Side-chain changes in a minibinder against a DUF559 protein

A tyrosine in a loop, directly after a helical glycine, marks the site examined here on a DUF559 domain-containing protein from the Terrabacteria group. The binder was a helical miniprotein of 79 residues. Every structure and every effect on binding was computed by predicting and assessing the interface, and none was measured.

The target sequence, which may be one domain of the protein: MTPWERKLWHGYLKTYPVRWQRQKPIGRFIVDFYCAKARLVIELDGGGHYSEDARAADLQRTKELEHEGLMVIRFSNLEVDRMFCEVCEQIDRVARQRIG

The starting binder: QKIKLTKKDKKQLKKWMKKARKYAKKHGVKYKEKDFKKAAKKGYRNMLRFKRPEGDDNNSVLLAIFLAWVITLLRKANQ

The two are predicted to dock like this:
Amino acid sequence: MTPWERKLWHGYLKTYPVRWQRQKPIGRFIVDFYCAKARLVIELDGGGHYSEDARAADLQRTKELEHEGLMVIRFSNLEVDRMFCEVCEQIDRVARQRIG
Amino acid sequence: QKIKLTKKDKKQLKKWMKKARKYAKKHGVKYKEKDFKKAAKKGYRNMLRFKRPEGDDNNSVLLAIFLAWVITLLRKANQ
């Protein structure tokens, strides 16, 4: 796990009132964080996507996950580093909205 | 498992509760005082579970974790 994934997991998601999972296999993908109850995936963008092929693969990945009824939200590592409270507030808001 | 708060922890929690009140006001989060006190204690314990035993984490990082939890817990209490 990257430092930013460790920060988000241990700082917030691990103890969130509704269960989150790390490195969850969903279909042919392994997603960074997954909440089954909210049908919500979180992915942190570490900047490893420097080619058109990598970007196309990310778009196809999101499309396949969305086809399975999952919502995908993404945050940059900089946002996790510099805007941590705001990242957590958005996660909480989206998760609450989807759980009902 | 509840983490016991030391005297040093309680002193810092009082300081951070002032910051949490300002943050909640800025973001339009209303609360009853008893709910705020519960959220602040639990948020501080959640921050301590993140804090590494062998090193000093950046206080701004620890405060951000604390604030995120206070807001989350206040919104839960308002449901």

In the starting model, the binder's third helix supplied most of the interface, with A68, W69 and T72 gathered around that tyrosine, target Y12. Binder Y23 reached in from the first helix and F50 from the second. All mutations were in the binder, and each variant was made from and compared with the running best, initially this starting design.

L67Y with T72V was strongly disfavored by the calculation. In the third helix, L67 had only grazed target C85, whereas T72 had packed against target Y12 and hydrogen-bonded to it. Valine has threonine's shape but no hydroxyl, so losing that bond is a plausible cost. However, the variant could not be placed reliably on the target, and either mutation could have been responsible.

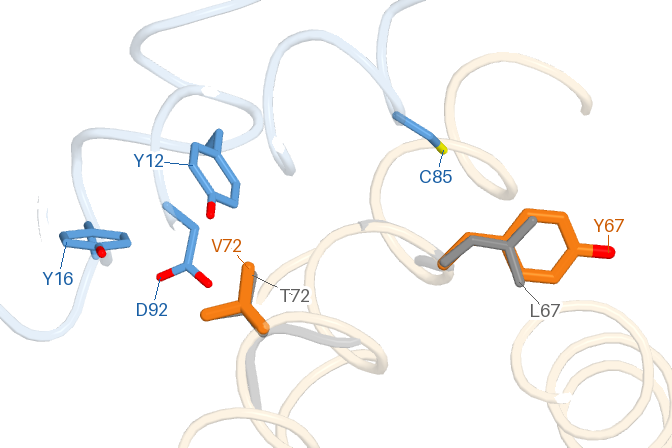
T72V and L67Y near target Y12, Y16, C85 and D92, with old side chains gray, new ones orange and target residues blue. In every panel, a dashed line is a polar contact in that particular model; some don't hold up in repeat predictions, and the text doesn't count them.

E54F with I65L ranked far lower than the running best. E54, in the second helix, had made no lasting contact, while I65, in the third, had rested on target G11 and F84. The new complex was too uncertain to show what replaced that packing.

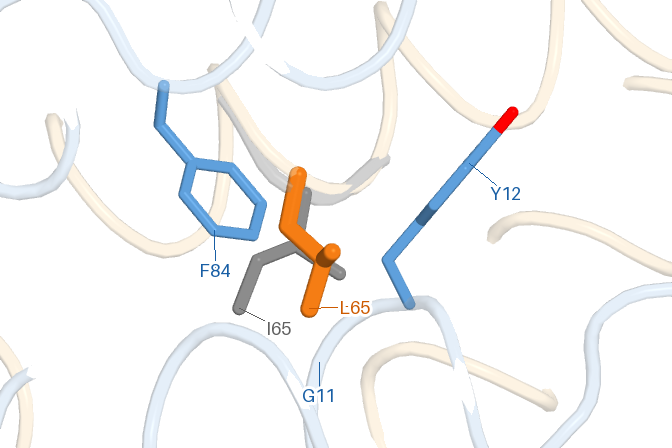
I65L laid onto the earlier pose, beside target G11, Y12 and F84.

I65L alone was predicted to be very harmful and gave no dependable pose, so it could account for the preceding result. Glycine leaves the target's backbone open to close packing, and the surface formed by target G11 and F84 may require a particular shape. Leucine matches isoleucine in size but branches one carbon farther out.

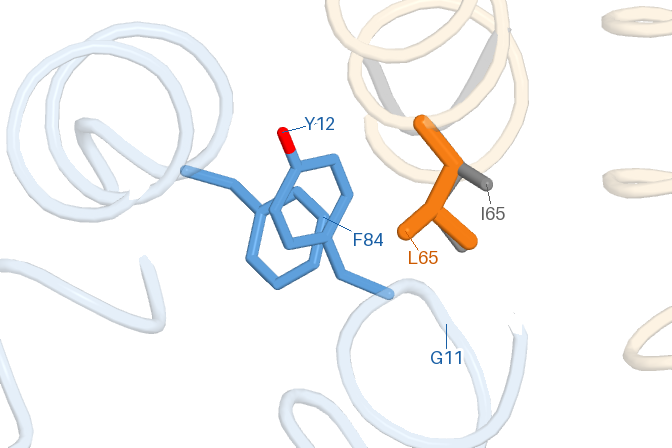
The single mutation I65L overlaid on the earlier pose, with target G11, Y12 and F84.

Y23K with I65M was far inferior by the score. Y23 had lain against target C85 and E89 and hydrogen-bonded to the glutamate. Lysine might in principle pair with that acid, but no credible arrangement emerged. Both mutations introduced flexible chains where stiffer ones had packed, and their effects could not be separated.

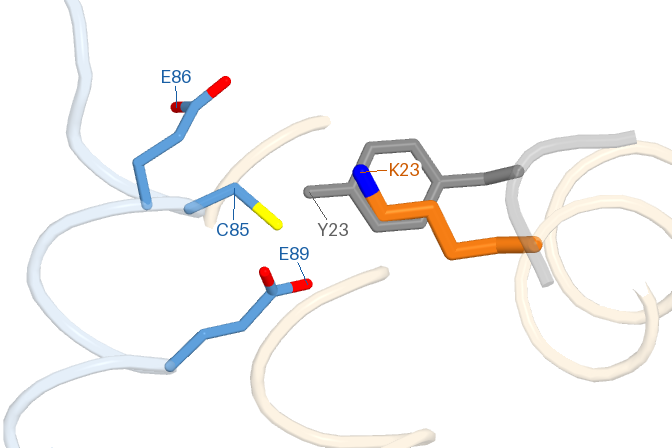
Y23K beside target C85, E86 and E89.

The calculation heavily disfavored T72K. The short threonine that had bonded to target Y12 became a long, charged residue, and the binder's position grew uncertain. Lysine probably could not reproduce such a close polar contact.

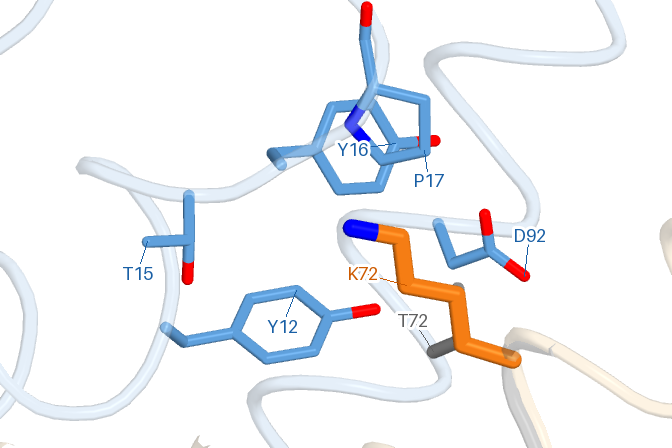
T72K laid onto the earlier pose, among target Y12, T15, Y16, P17 and D92.

Combining I65V with A68W gave a design that ranked much lower. A68 had nestled against target Y12, C85 and C88, where tryptophan may not fit, and valine offered one carbon fewer to target G11 and F84. Without a trustworthy pose, both explanations remained inferences.

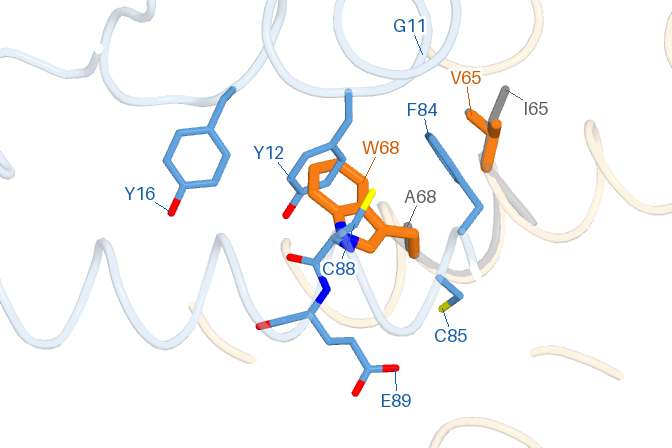
A68W and I65V overlaid on the earlier pose, near target G11, Y12, F84, C85 and C88.

F50H with I65Q was predicted to do substantial harm. F50 had covered target K7, H10 and G11, sharing the glycine with binder I65. Making both side chains more polar may have undermined one continuous patch of packing, although the model offered no firm placement to confirm this.

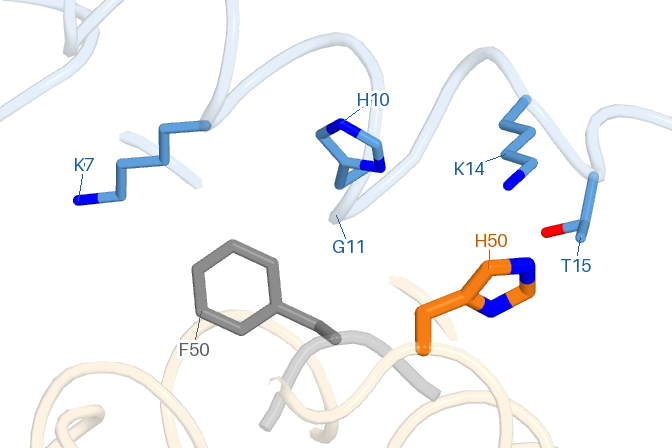
F50H beside target K7, H10, G11, K14 and T15.

T72H ranked far below the running best. Histidine can form hydrogen bonds, but its ring is bulkier than threonine and holds its polar atoms elsewhere. The complex was again poorly defined. Together, the three replacements at this position suggested that target Y12 suited a small partner with a hydroxyl.

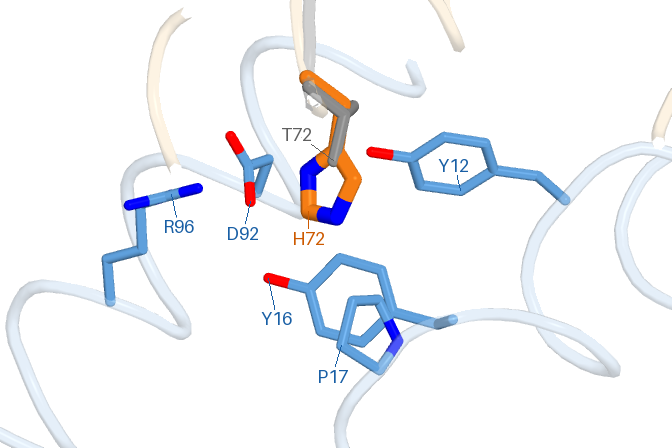
T72H laid onto the earlier pose, with target Y12, Y16, P17, D92 and R96.

Y23V with A64M was markedly inferior by the score. Valine lacked the ring and hydroxyl with which Y23 had met target C85 and E89, while methionine added bulk where A64, in the third helix, had touched target F84. Either could explain why the binder found no settled position.

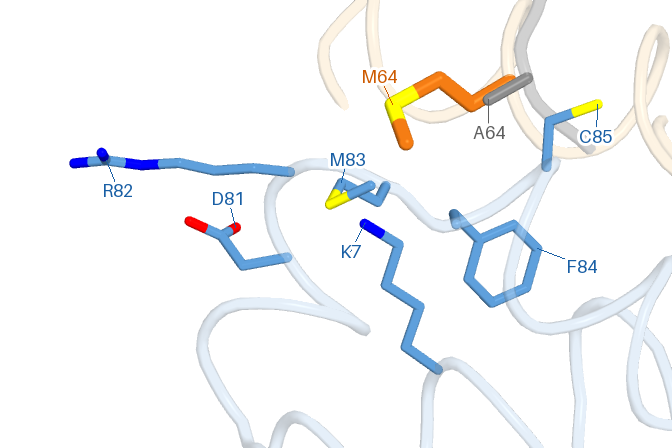
A64M near target K7 and the stretch from D81 to C85.

V61A with I71L was strongly disfavored by the calculation. Along the third helix, V61 had brushed target K7 and I71 had leaned on target E89. These modest contacts did not explain so large an effect, and the new pose was unreliable.

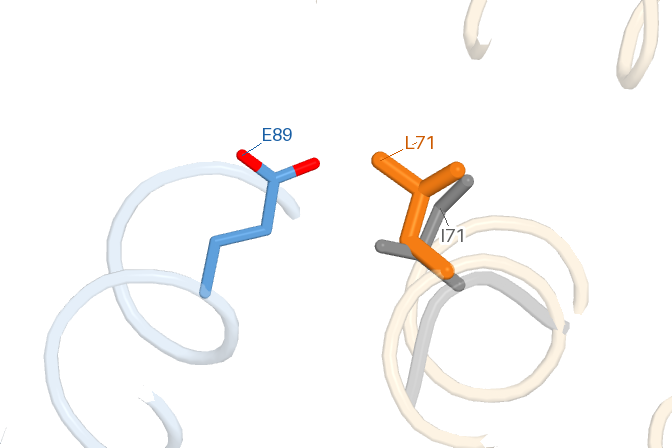
I71L beside target E89.

For A64R with K76L, the prediction was one of severe harm. Arginine put a large, charged group where alanine had met the nonpolar ring of target F84, a possible mismatch. K76, late in the third helix, had only skimmed target P17 and R96. The uncertain complex left each mutation's share unknown.

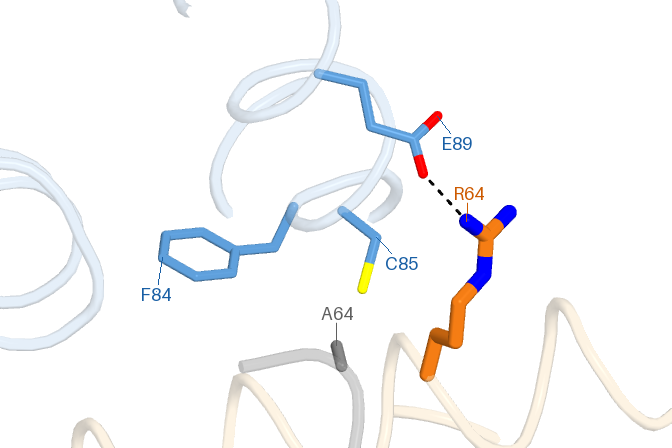
A64R near target F84, C85 and E89.

I65L with L67I ranked much lower. As with I65L alone, the packing on target G11 and F84 gave way to an ill-defined complex. Changing L67, at the fringe near target C85, brought no rescue.

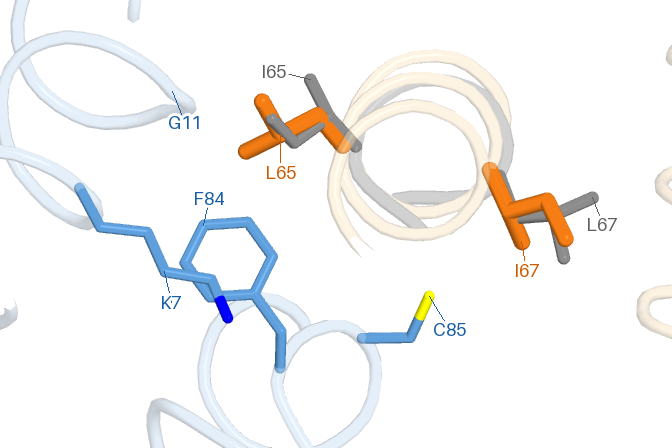
I65L and L67I with target K7, G11, F84 and C85.

By the score, A68W with I71T was greatly inferior. Threonine shortened the side chain that had rested on target E89, and tryptophan again replaced the alanine facing target Y12, C85 and C88. Neither variant containing A68W docked convincingly, which is consistent with crowding, though that mutation was never tested alone.

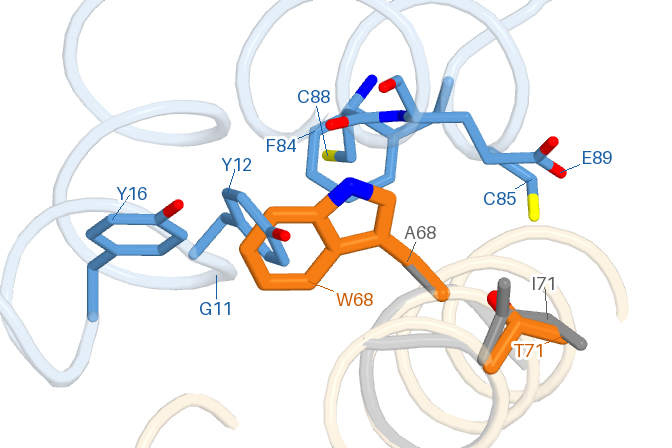
A68W and I71T overlaid on the earlier pose, near target Y12, C85, C88 and E89.

K76W was strongly favored by the calculation and became the running best. Where lysine had hardly reached the target, tryptophan packed against target Y16, P17, V18 and R96 and hydrogen-bonded to target Y16 and D92. Its broad ring probably suited this surface of loop residues and arginine stem, and it also removed a positive charge near that arginine. Nearby, binder T72 gained packing on target Y16 and D92, while binder R75 settled against target R96 and no longer sat near the like charge of target R93.

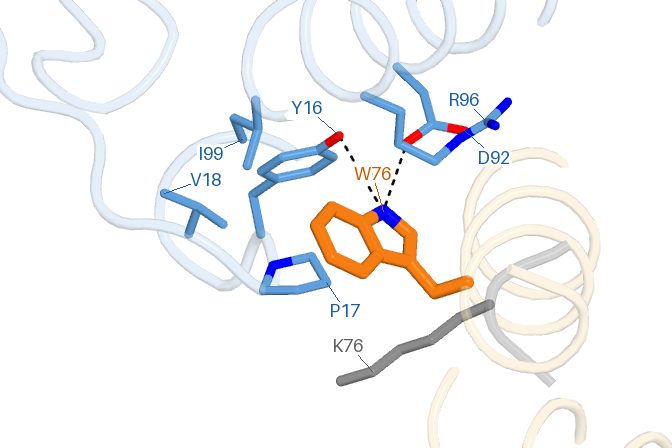
K76W among target Y16, P17, V18, D92, R96 and I99.

F50Y with P53A, added to that design, ranked higher, and both mutations were carried forward. Y50 kept phenylalanine's contacts with target K7, H10 and G11. A53 touched target H10, whereas proline had had no steady partner, and binder E54 gained packing and a salt bridge with target R6. Removing a proline may have let the second helix sit better, but the gain could not be assigned to either mutation.

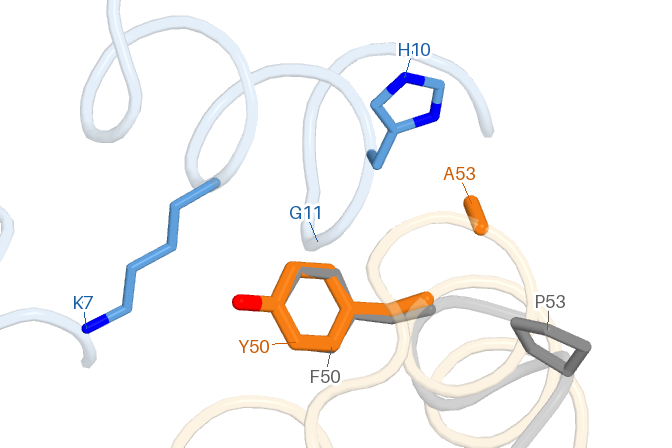
F50Y and P53A beside target K7, H10 and G11.

N59E with W69N was predicted to be very helpful, and the pair joined the running best. Position 59, early in the third helix, made no steady contact before or after. N69 kept tryptophan's hydrogen bond to the backbone of target G11 but gave up its packing on target Y12, T15, Y16 and P17. Meanwhile, binder A68 gained contact with target F84, and binder T72 with target P17. A smaller donor may have let the helix seat more closely, although N59E could also have contributed.

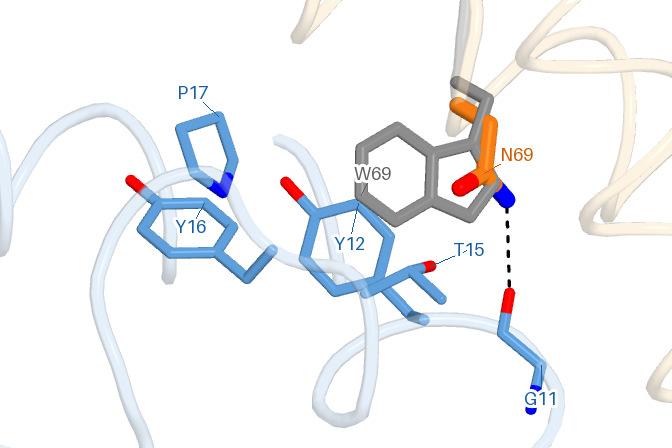
W69N near target G11, Y12, T15, Y16 and P17.

W76F was predicted to be harmless but no real help, so W76 stayed. Phenylalanine preserved the packing on target Y16, P17, V18 and R96 without tryptophan's hydrogen bonds. Elsewhere, binder N69 gained a hydrogen bond to target T15 and binder R75 a salt bridge to target D92, while binder A68 lost touch with target C85. Aromatic packing thus seemed the main need at position 76, unless the new polar contacts offset the lost ones.

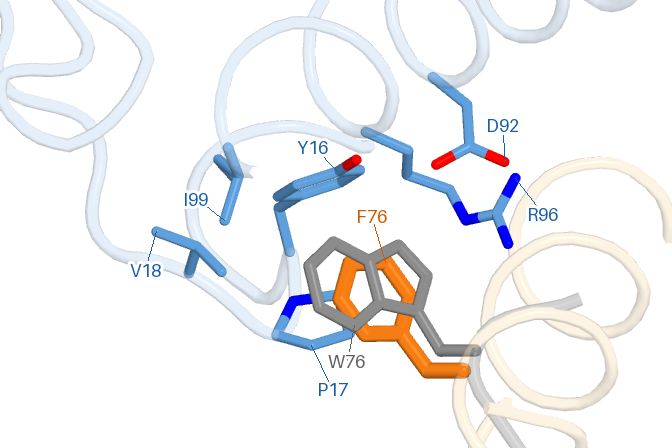
W76F among target Y16, P17, V18, D92, R96 and I99.

E54T ranked about level with the running best and was not kept. Threonine traded glutamate's packing and salt bridge with target R6 for contact with target H10, suggesting that the salt bridge was replaceable.

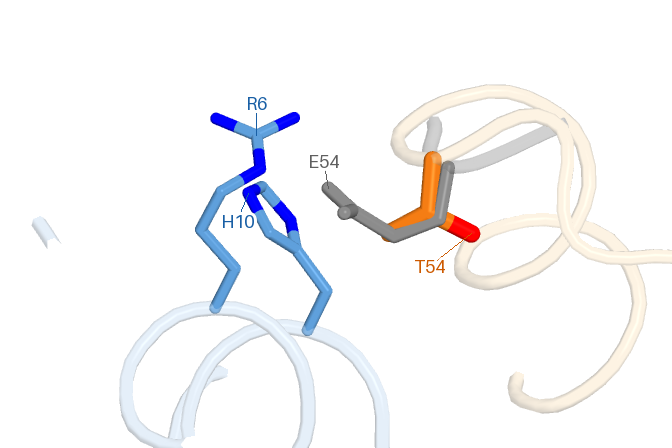
E54T beside target R6 and H10.

The overall best design carried F50Y, P53A, N59E, W69N and K76W. It ranked far higher than the start, and its interface was predicted with confidence.

Its sequence: QKIKLTKKDKKQLKKWMKKARKYAKKHGVKYKEKDFKKAAKKGYRNMLRYKRAEGDDNESVLLAIFLANVITLLRWANQ

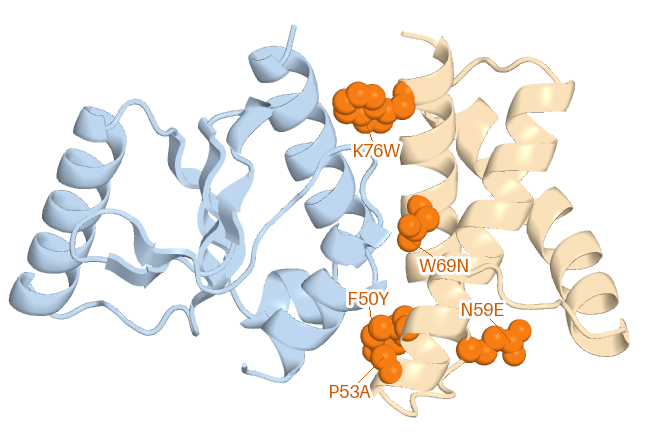
The final complex, with the target pale blue, the binder pale orange and side chains that differ from the start as orange spheres.

Against this target, the predictions favored a helix with compact side chains at the center of the interface: isoleucine at binder position 65 against target G11 and F84, alanine at 68 against target Y12, F84, C85 and C88, and threonine at 72 bonded to target Y12. Asparagine at 69, introduced alongside glutamate at 59, was enough to bond to the backbone of target G11. The clearest single gain came from an aromatic residue at 76 against target Y16, P17, V18 and R96, where tryptophan and phenylalanine served about equally.

On the flanks, the favored design kept binder Y23 on target C85 and set an aromatic ring at 50 and alanine at 53 against target H10, while position 54 accepted glutamate or threonine. The predictions argued most directly against leucine at 65 and lysine or histidine at 72. On the weaker evidence of paired mutations, they also discouraged bulk at 64 or 68 and the loss of tyrosine at 23.